The target is a toxin from Pseudomonadota: MPRFEFTAKAVEDLREIGRYTKQAWGIAQARRYREELELALRKLSLSPRVGLERDEIAPEVRSFTVASHIAFYLPRKDGITVLRLLHPNMDVERAFDLRTEKSQERA

The starting binder is a nanobody, numbered sequentially along its chain: EVQLVESGGGLVQPGRSLTLSCAASGFTDDIYQYGWYRQAPGKQRELVAAISIGGNYYADSVKGRFTISRDNAKNSIYLQMNSLRPEDTALYYCAAFDVTEVKKYWGQGTQVTVSS

The two are predicted to dock like this:
């Protein structure tokens, strides 16, 4: 049975989305948006290879637009693991620490 | 504290072989993938090979020539590079992708130079 799982970071992303949408649109709209996200993620878990390959992050990582956000995820045998749920305007390189200069500073 | 330490780089002639090693320490059970990336001067860093639960990946430019492997007992990742070409010249980085922290960790790099 297809399923989707969240990393701790993705859970925090989802909480921030909920807080933001509740603050901007109220509780009823925030709930509807959460349901839209979950439906989109369930559909994605049925066809996990539909997303854009994001090899600069890591092999097998893909991204796909879900509602008004971008899900970054790993395909699994029976679904997906959602790594992050980011707004389309966010800097992917910052979100995943992809820059060489940051790697040198961390070493 | 996560550490990745590469070794095995050097100067070699075209057509020869090199083995790169990466010693990994400080990782938990969360690490999903290990990989080798390379960066030539003036170019973007590119993925060369990766090893994960889902299988191994190779860039088209190295398929059939390079092999990635892991020794869990030694906590080490290897890149066997055969039939080396001048265009393989680059700084090679070992990397790990931590699924829990959802971020990459990088080694300091080891230089591979393929020249006559």
């Amino acid at each position: 049975m297809p399923r989707f799982e969240f990393t701790a970071k993705a859970v925090e992303d989802l909480r921030e989305i909920g807080r933001y949408t509740k603050q901007a649109w109220g509780i009823a709209q925030a709930r509807r948006y959460r349901e839209e996200l979950e439906l989109a993620l369930r559909k994605l878990s049925l066809s996990p290879r539909v997303g854009l390959e994001r090899d600069e992050i890591a092999p097998e990582v893909r991204s796909f637009t879900v509602a008004s956000h971008i899900a970054f995820y790993l395909p699994r045998k029976d679904g997906i693991t959602v790594l992050r749920l980011l707004h389309p305007n966010m800097d992917v390189e910052r979100a995943f620490d992809l820059r060489t200069e940051k790697s040198q500073e961390r070493a | 504290e996560v550490q990745l330490v590469e070794s095995g780089g050097g100067l070699v002639q075209p057509g020869r072989s090199l083995t790169l090693s990466c010693a990994a320490s400080g990782f938990t059970d969360d690490i999903y993938q290990y990989g080798w990336y390379r960066q030539a001067p003036g170019k973007q860093r590119e993925l060369v090979a990766a090893i994960s639960i889902g299988g191994n990946y190779y860039a088209d430019s190295v398929k059939g020539r390079f092999t990635i492997s892991r020794d869990n007992a030694k906590n080490s990742i290897y890149l066997q590079m055969n039939s080396l070409r001048p265009e393989d010249t680059a700084l090679y980085y070992c990397a790990a992708f931590d699924v829990t922290e959802v971020k990459k960790y990088w080694g300091q790099g080891t230089q591979v130079t393929v020249s006559s």

Every structure and binding outcome here is a computational prediction, and none comes from an assay.

Would you say the S52H mutant binds more tightly or more loosely than its parent, the starting nanobody?

Prediction: More loosely. A small hydroxyl side chain in the binder's CDR2 gives way to an imidazole ring. Neither design is placed reliably on the target, so contacts cannot explain the loss.

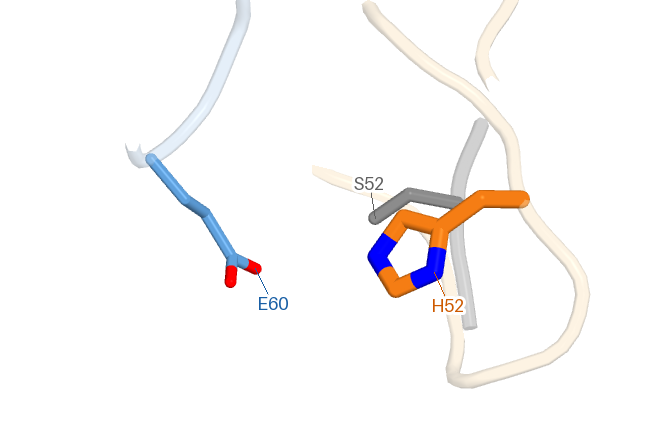
S52H near target E60, with the old side chain gray, the new one orange and the target's residues blue. The close-ups each come from a single predicted structure, whose polar contacts are dashed; the text follows the consensus of the predictions, so the two can differ.

If V102I were made, would binding suffer?

Prediction: Yes, it would. Isoleucine keeps the branched, hydrophobic character of this binder CDR3 residue and adds one carbon. The binding mode remains unresolved, and valine stays.

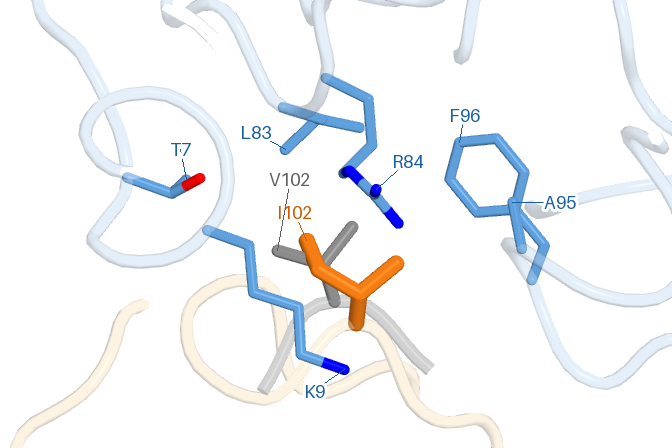
V102I with target T7, K9, L83, R84, A95 and F96.

Suppose we introduce Y32W/V102W. What happens to binding?

Prediction: It decreases. Bulky indole rings enter the binder's CDR1 and CDR3 together. With no dependable complex to inspect, we cannot divide the blame between them.

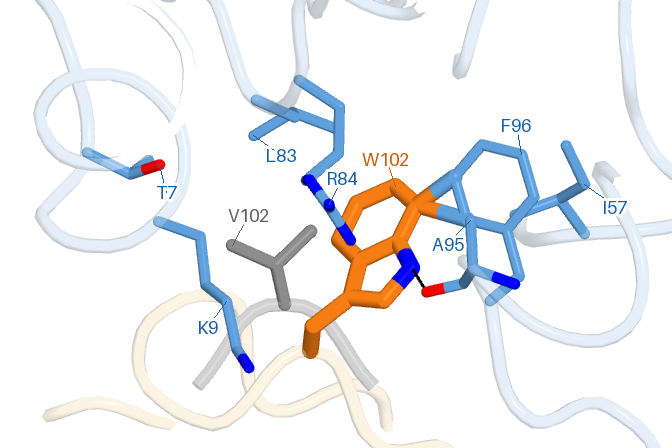
V102W with target T7, K9, I57, L83, R84 and F96.

Does Q33V/F97L compromise recognition of the target?

Prediction: Yes, recognition is compromised. The binder trades a CDR1 amide and a CDR3 aromatic ring for smaller aliphatic side chains. Its placement is still uncertain, and either substitution could be responsible.

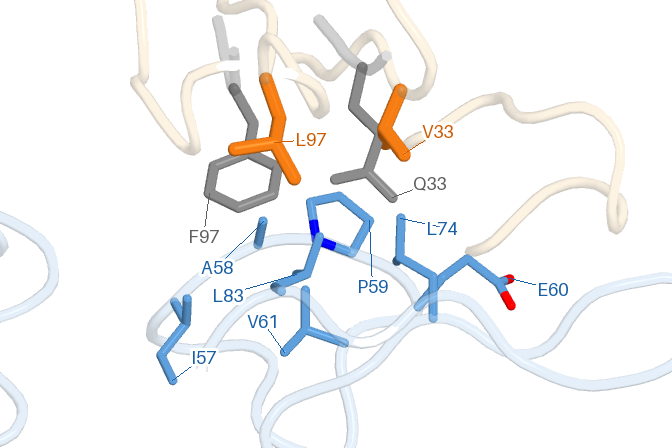
Q33V/F97L with target I57 to V61, L74 and L83.

Does V102Y retain, exceed or fall short of the parent's binding?

Prediction: It falls short. A long phenolic side chain replaces the binder's compact valine. Size may be the trouble, though there are no trustworthy contacts to confirm it.

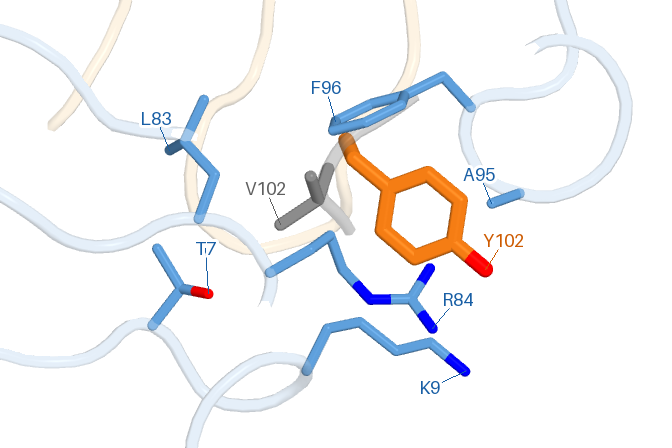
V102Y with target T7, K9, L83, R84, A95 and F96.

Would you estimate that V102W alone improves, impairs or maintains binding?

Prediction: It likely impairs binding, again without a settled binding mode. Isoleucine, tyrosine and tryptophan all trail valine, which suggests limited room at binder position 102. The starting nanobody remains the parent.

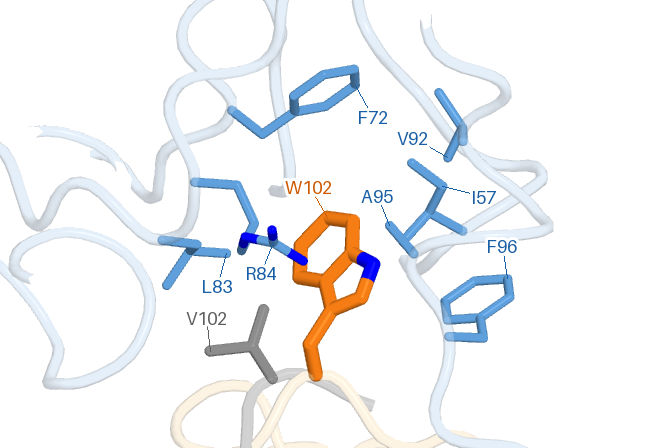
V102W with target I57, F72, L83, R84, V92 and F96.

Can you tell me whether G54D binds more tightly or more loosely than the parent?

Prediction: More tightly, and this mutant becomes the parent. The nanobody now takes a defined position on the target. Oddly, its new CDR2 aspartate lies close to target E60, where like charges should repel, so that contact does not explain the gain. Perhaps replacing a flexible glycine steadies the loop.

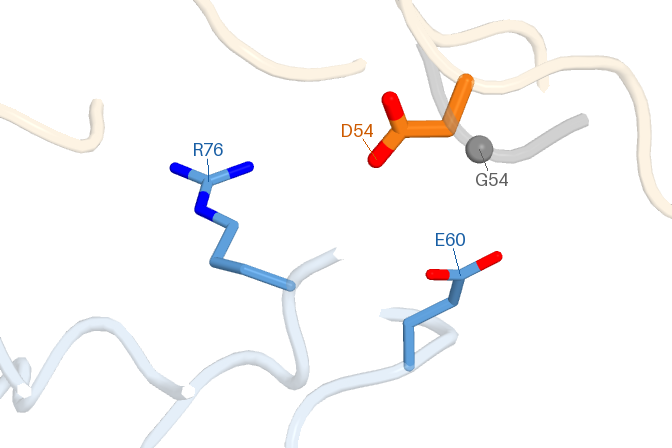
G54D with target E60 and R76.

If Y32L/V102I were made in this parent, would binding suffer?

Prediction: Yes, severely. In the parent, binder Y32 rests against target L74, while binder V102 nestles among target T7, K9, R84 and F96. The mutant loses that defined placement. Removing the ring, crowding the valine's site, or both could account for it.

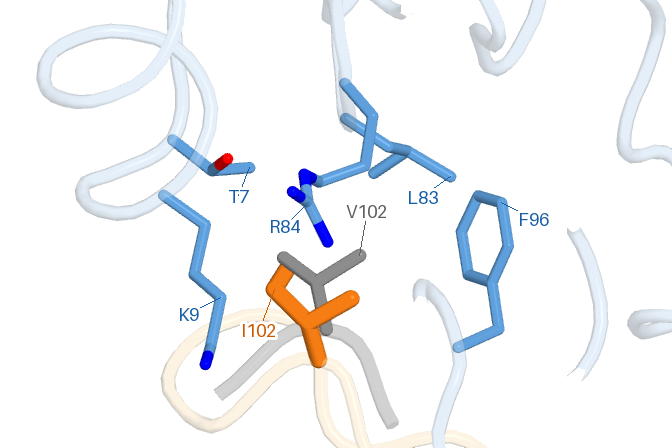
V102I with target T7, K9, L83, R84 and F96.

Say we introduce F97S. What happens to binding?

Prediction: It drops sharply. The binder's F97, in CDR3, lies against a hydrophobic patch formed by target I57, A58 and L83. Serine is probably too small and polar to cover that surface, and the mutant has no reliable binding mode.

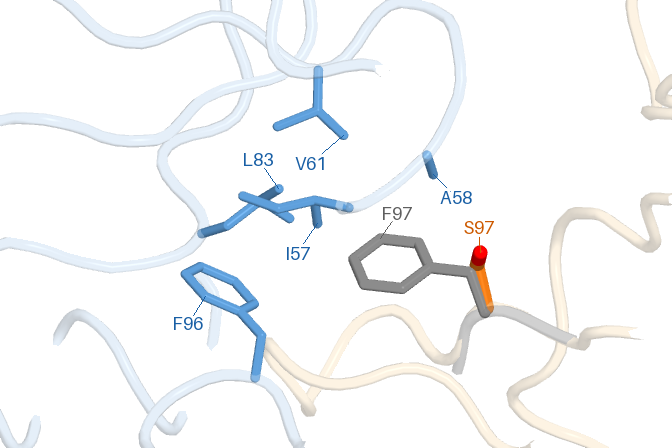
F97S laid onto the parent's pose, with target I57, A58, V61, L83 and F96.

Does K104Y compromise recognition?

Prediction: Yes, badly. Binder K104, in CDR3, touches target I57 and L98 and hydrogen-bonds to the I57 backbone, while its own backbone pairs with that of target F96. With tyrosine, the complex becomes uncertain. A broad, rigid ring may not fit where the flexible lysine lies.

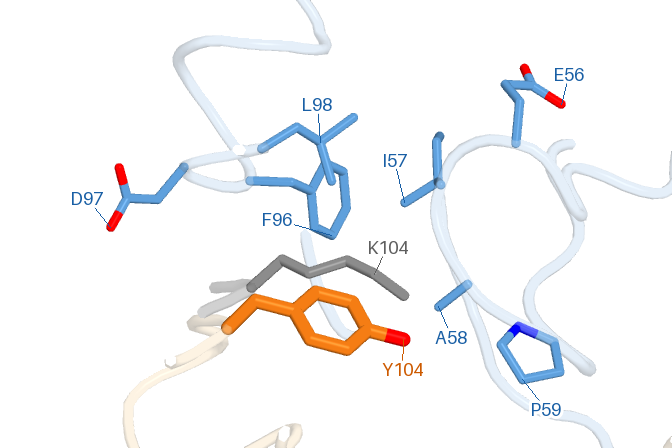
K104Y with target E56 to P59 and F96 to L98.

Does D54S retain, exceed or fall short of the parent's binding?

Prediction: It roughly retains it. Serine replaces the like-charge approach to target E60 with a hydrogen bond, and binder Q33 gains one to E60 as well. That sounds favorable, but polar groups also bond well to water, which may be why no clear gain follows. The parent keeps D54.

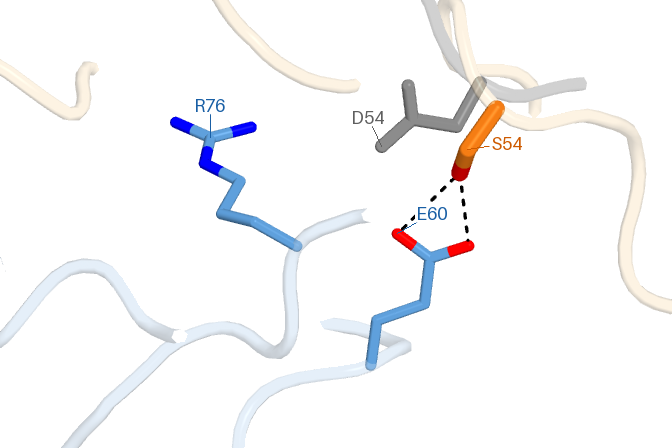
D54S with target E60 and R76.

What is your estimate for Y32N/D54I: improved, impaired or maintained binding?

Prediction: Likely impaired, and greatly. The binder gives up the ring that meets target L74 and puts a branched hydrocarbon at the position beside target E60. Either could be costly, and the mutant's placement is too uncertain to tell us which.

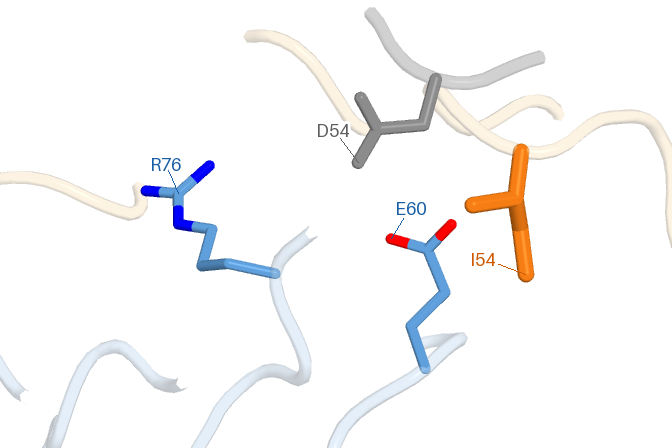
D54I with target E60 and R76.

With G54D in place, does V102I bind more tightly or more loosely than the parent?

Prediction: Far more loosely. One added carbon is enough to lose the defined complex, with binder Y32 left intact. The niche bounded by target T7, K9, R84 and F96 appears to fit valine closely, consistent with the losses for every larger residue tried there.

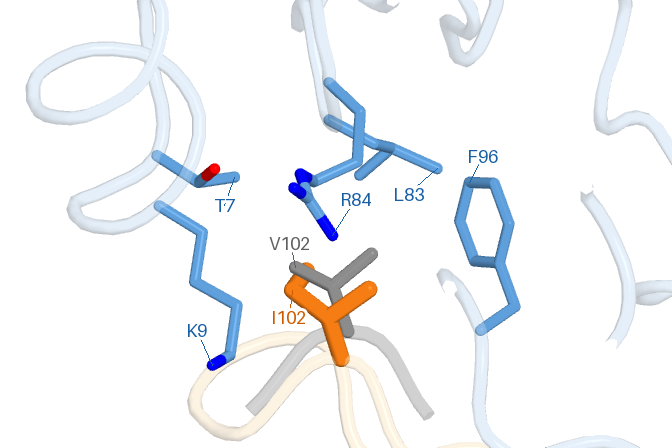
V102I with target T7, K9, L83, R84 and F96.

If V99H were made, would binding suffer?

Prediction: No, it would hold about steady. Binder V99, in CDR3, only grazes target T7, L74 and L83, whereas histidine settles against L74. Accepting such different side chains suggests a position at the rim of the interface. The parent keeps valine.

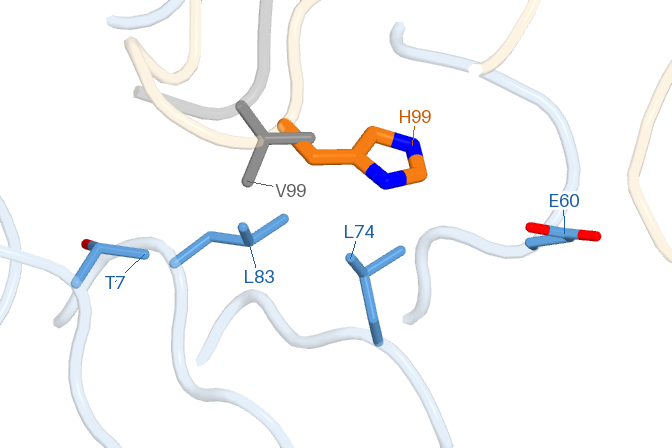
V99H with target T7, E60, L74 and L83.

Suppose we introduce Q33V/K103P. What happens to binding?

Prediction: It falls steeply, and no dependable complex remains. In the parent, binder Q33 touches target P59 and hydrogen-bonds to its backbone, while binder K103 forms a salt bridge with target D97. Neither new side chain can make those polar bonds, and proline may also distort CDR3. This mutant alone cannot separate the effects.

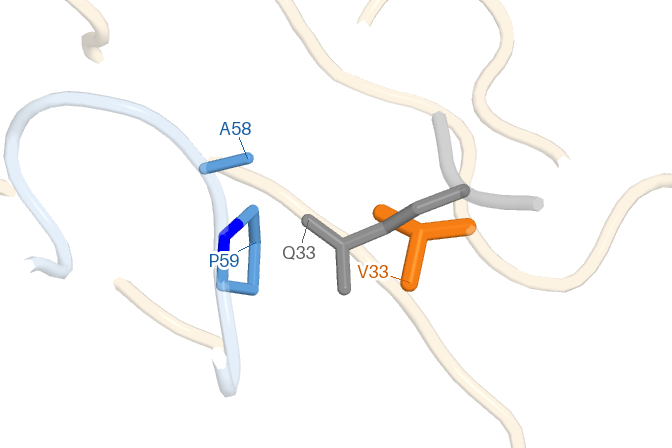
Q33V with target A58 and P59.

Does D54Y/T100Y compromise recognition?

Prediction: Yes, severely. One tyrosine replaces the binder's aspartate beside target E60, and the other replaces a CDR3 threonine that only brushes target K9. The nanobody can no longer be placed with confidence. Either ring might crowd the interface, but neither is tested alone, and the parent stays as it is.

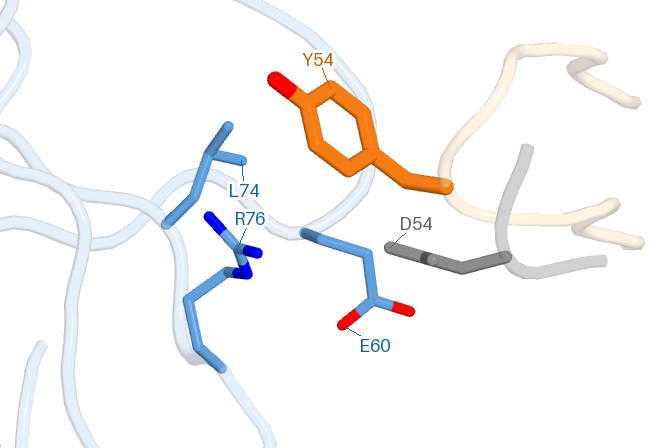
D54Y with target E60, L74 and R76.

Does Q33V by itself retain, exceed or fall short of the parent's binding?

Prediction: It exceeds it, and Q33V joins G54D in the parent. Valine gives up the hydrogen bond to the backbone of target P59 but stays against that residue, whose nonpolar ring plausibly suits it.

The nanobody also shifts. Its framework Y37 takes over from its A50 in contacting target P59, and its F97 exchanges target I57 for V61. Binder D54 leaves the like charge of target E60 and meets target R76. The gain may come from this wider rearrangement, and it points to K103P as the likely liability in Q33V/K103P.

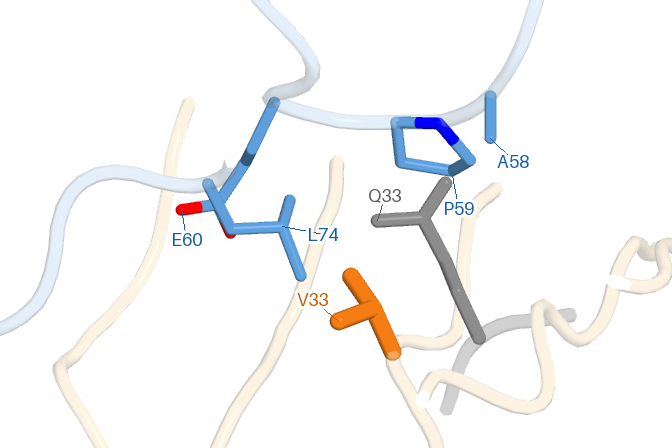
Q33V with target A58, P59, E60 and L74.

Would you estimate that F97M improves, impairs or maintains binding?

Prediction: It likely impairs binding, by a wide margin. In the current parent, binder F97 sits against target A58, V61 and L83. Methionine is also hydrophobic, yet the mutant has no settled position on the target. Since serine loses too, as does leucine in a double mutant, this patch probably calls for the breadth and rigidity of the aromatic ring. Phenylalanine stays.

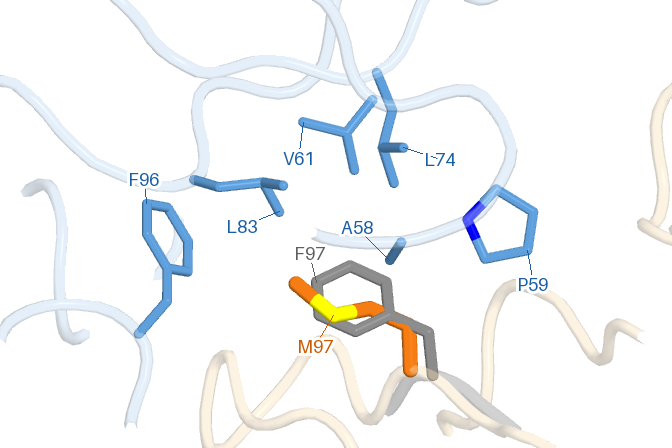
F97M with target A58, P59, V61, L74, L83 and F96.

Would you say Y57N/K104L binds more tightly or more loosely than the parent?

Prediction: Far more tightly, and both substitutions are kept. Binder position 57, in CDR2, is peripheral either way: tyrosine skims target D55, and asparagine skims target E60. Binder K104 lies against target I57 and A58 and hydrogen-bonds to the backbones of target E56 and I57, whereas leucine keeps only the contact with A58.

Shedding contacts does not explain so large a gain. Leucine may sit beside target A58 without the cost of partly burying a charge, and without the bulk of the tyrosine tried earlier. Alternatively, the smaller residue at binder position 57 may let the nanobody settle closer. The substitutions arrive together, so neither can claim the credit.

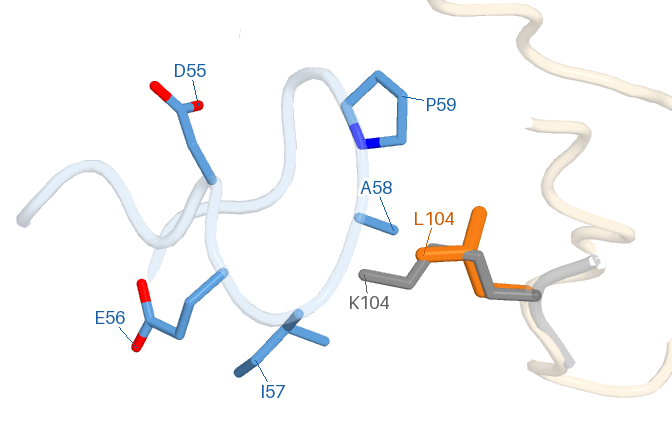
K104L with target D55 to P59.

The best design overall, predicted to bind far better than the starting nanobody, carries Q33V/G54D/Y57N/K104L: EVQLVESGGGLVQPGRSLTLSCAASGFTDDIYVYGWYRQAPGKQRELVAAISIDGNNYADSVKGRFTISRDNAKNSIYLQMNSLRPEDTALYYCAAFDVTEVKLYWGQGTQVTVSS

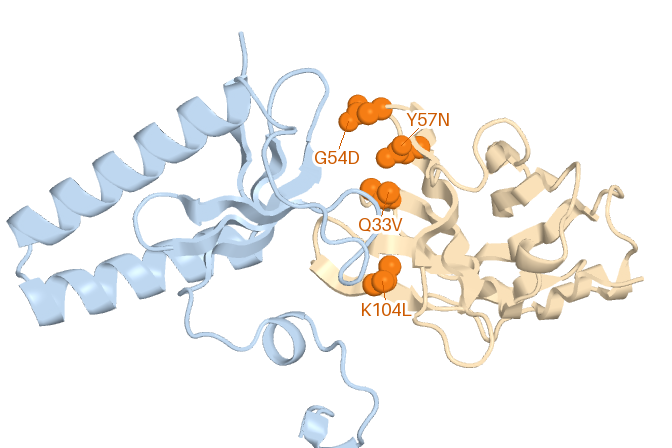
The whole final complex, with the target pale blue, the binder pale orange and the side chains that differ from the start as orange spheres.

So what does this target want from a binder?

The predictions favor two closely fitted hydrophobic anchors in CDR3. In the final complex, which is modelled with confidence, binder F97 covers target A58, V61, L74 and L83, and binder V102 fits among target T7, K9, L83, R84 and F96. The first site appears to need an aromatic ring, and the second a side chain no larger than valine. Between them, binder V99 rests on target L74 and seems more forgiving, while binder E101 adds a backbone hydrogen bond to target K9.

They also favor a largely nonpolar surface against the target loop running from D55 to V61. Binder V33 meets target P59 and E60, binder A50 meets E60, and binder L104 meets target A58. The framework contributes as well: binder Y37 and L47 both touch target P59, with Y37 hydrogen-bonding to the backbone of target D55. Leucine at 104 and asparagine at 57 are supported only as a pair. At binder position 54, a small polar residue is preferred. Serine does about as well as aspartate in an earlier parent, and aspartate ends up in a salt bridge with target R76, alongside target K77.

The predictions argue against enlarging binder V102, giving up the ring of F97, or putting tyrosine at 104, and probably against proline at 103. Replacing binder Y32 or placing bulky residues at 54 or 100 also looks risky, although those substitutions appear only in double mutants, and Q33V shows that a helpful substitution can hide inside a losing pair.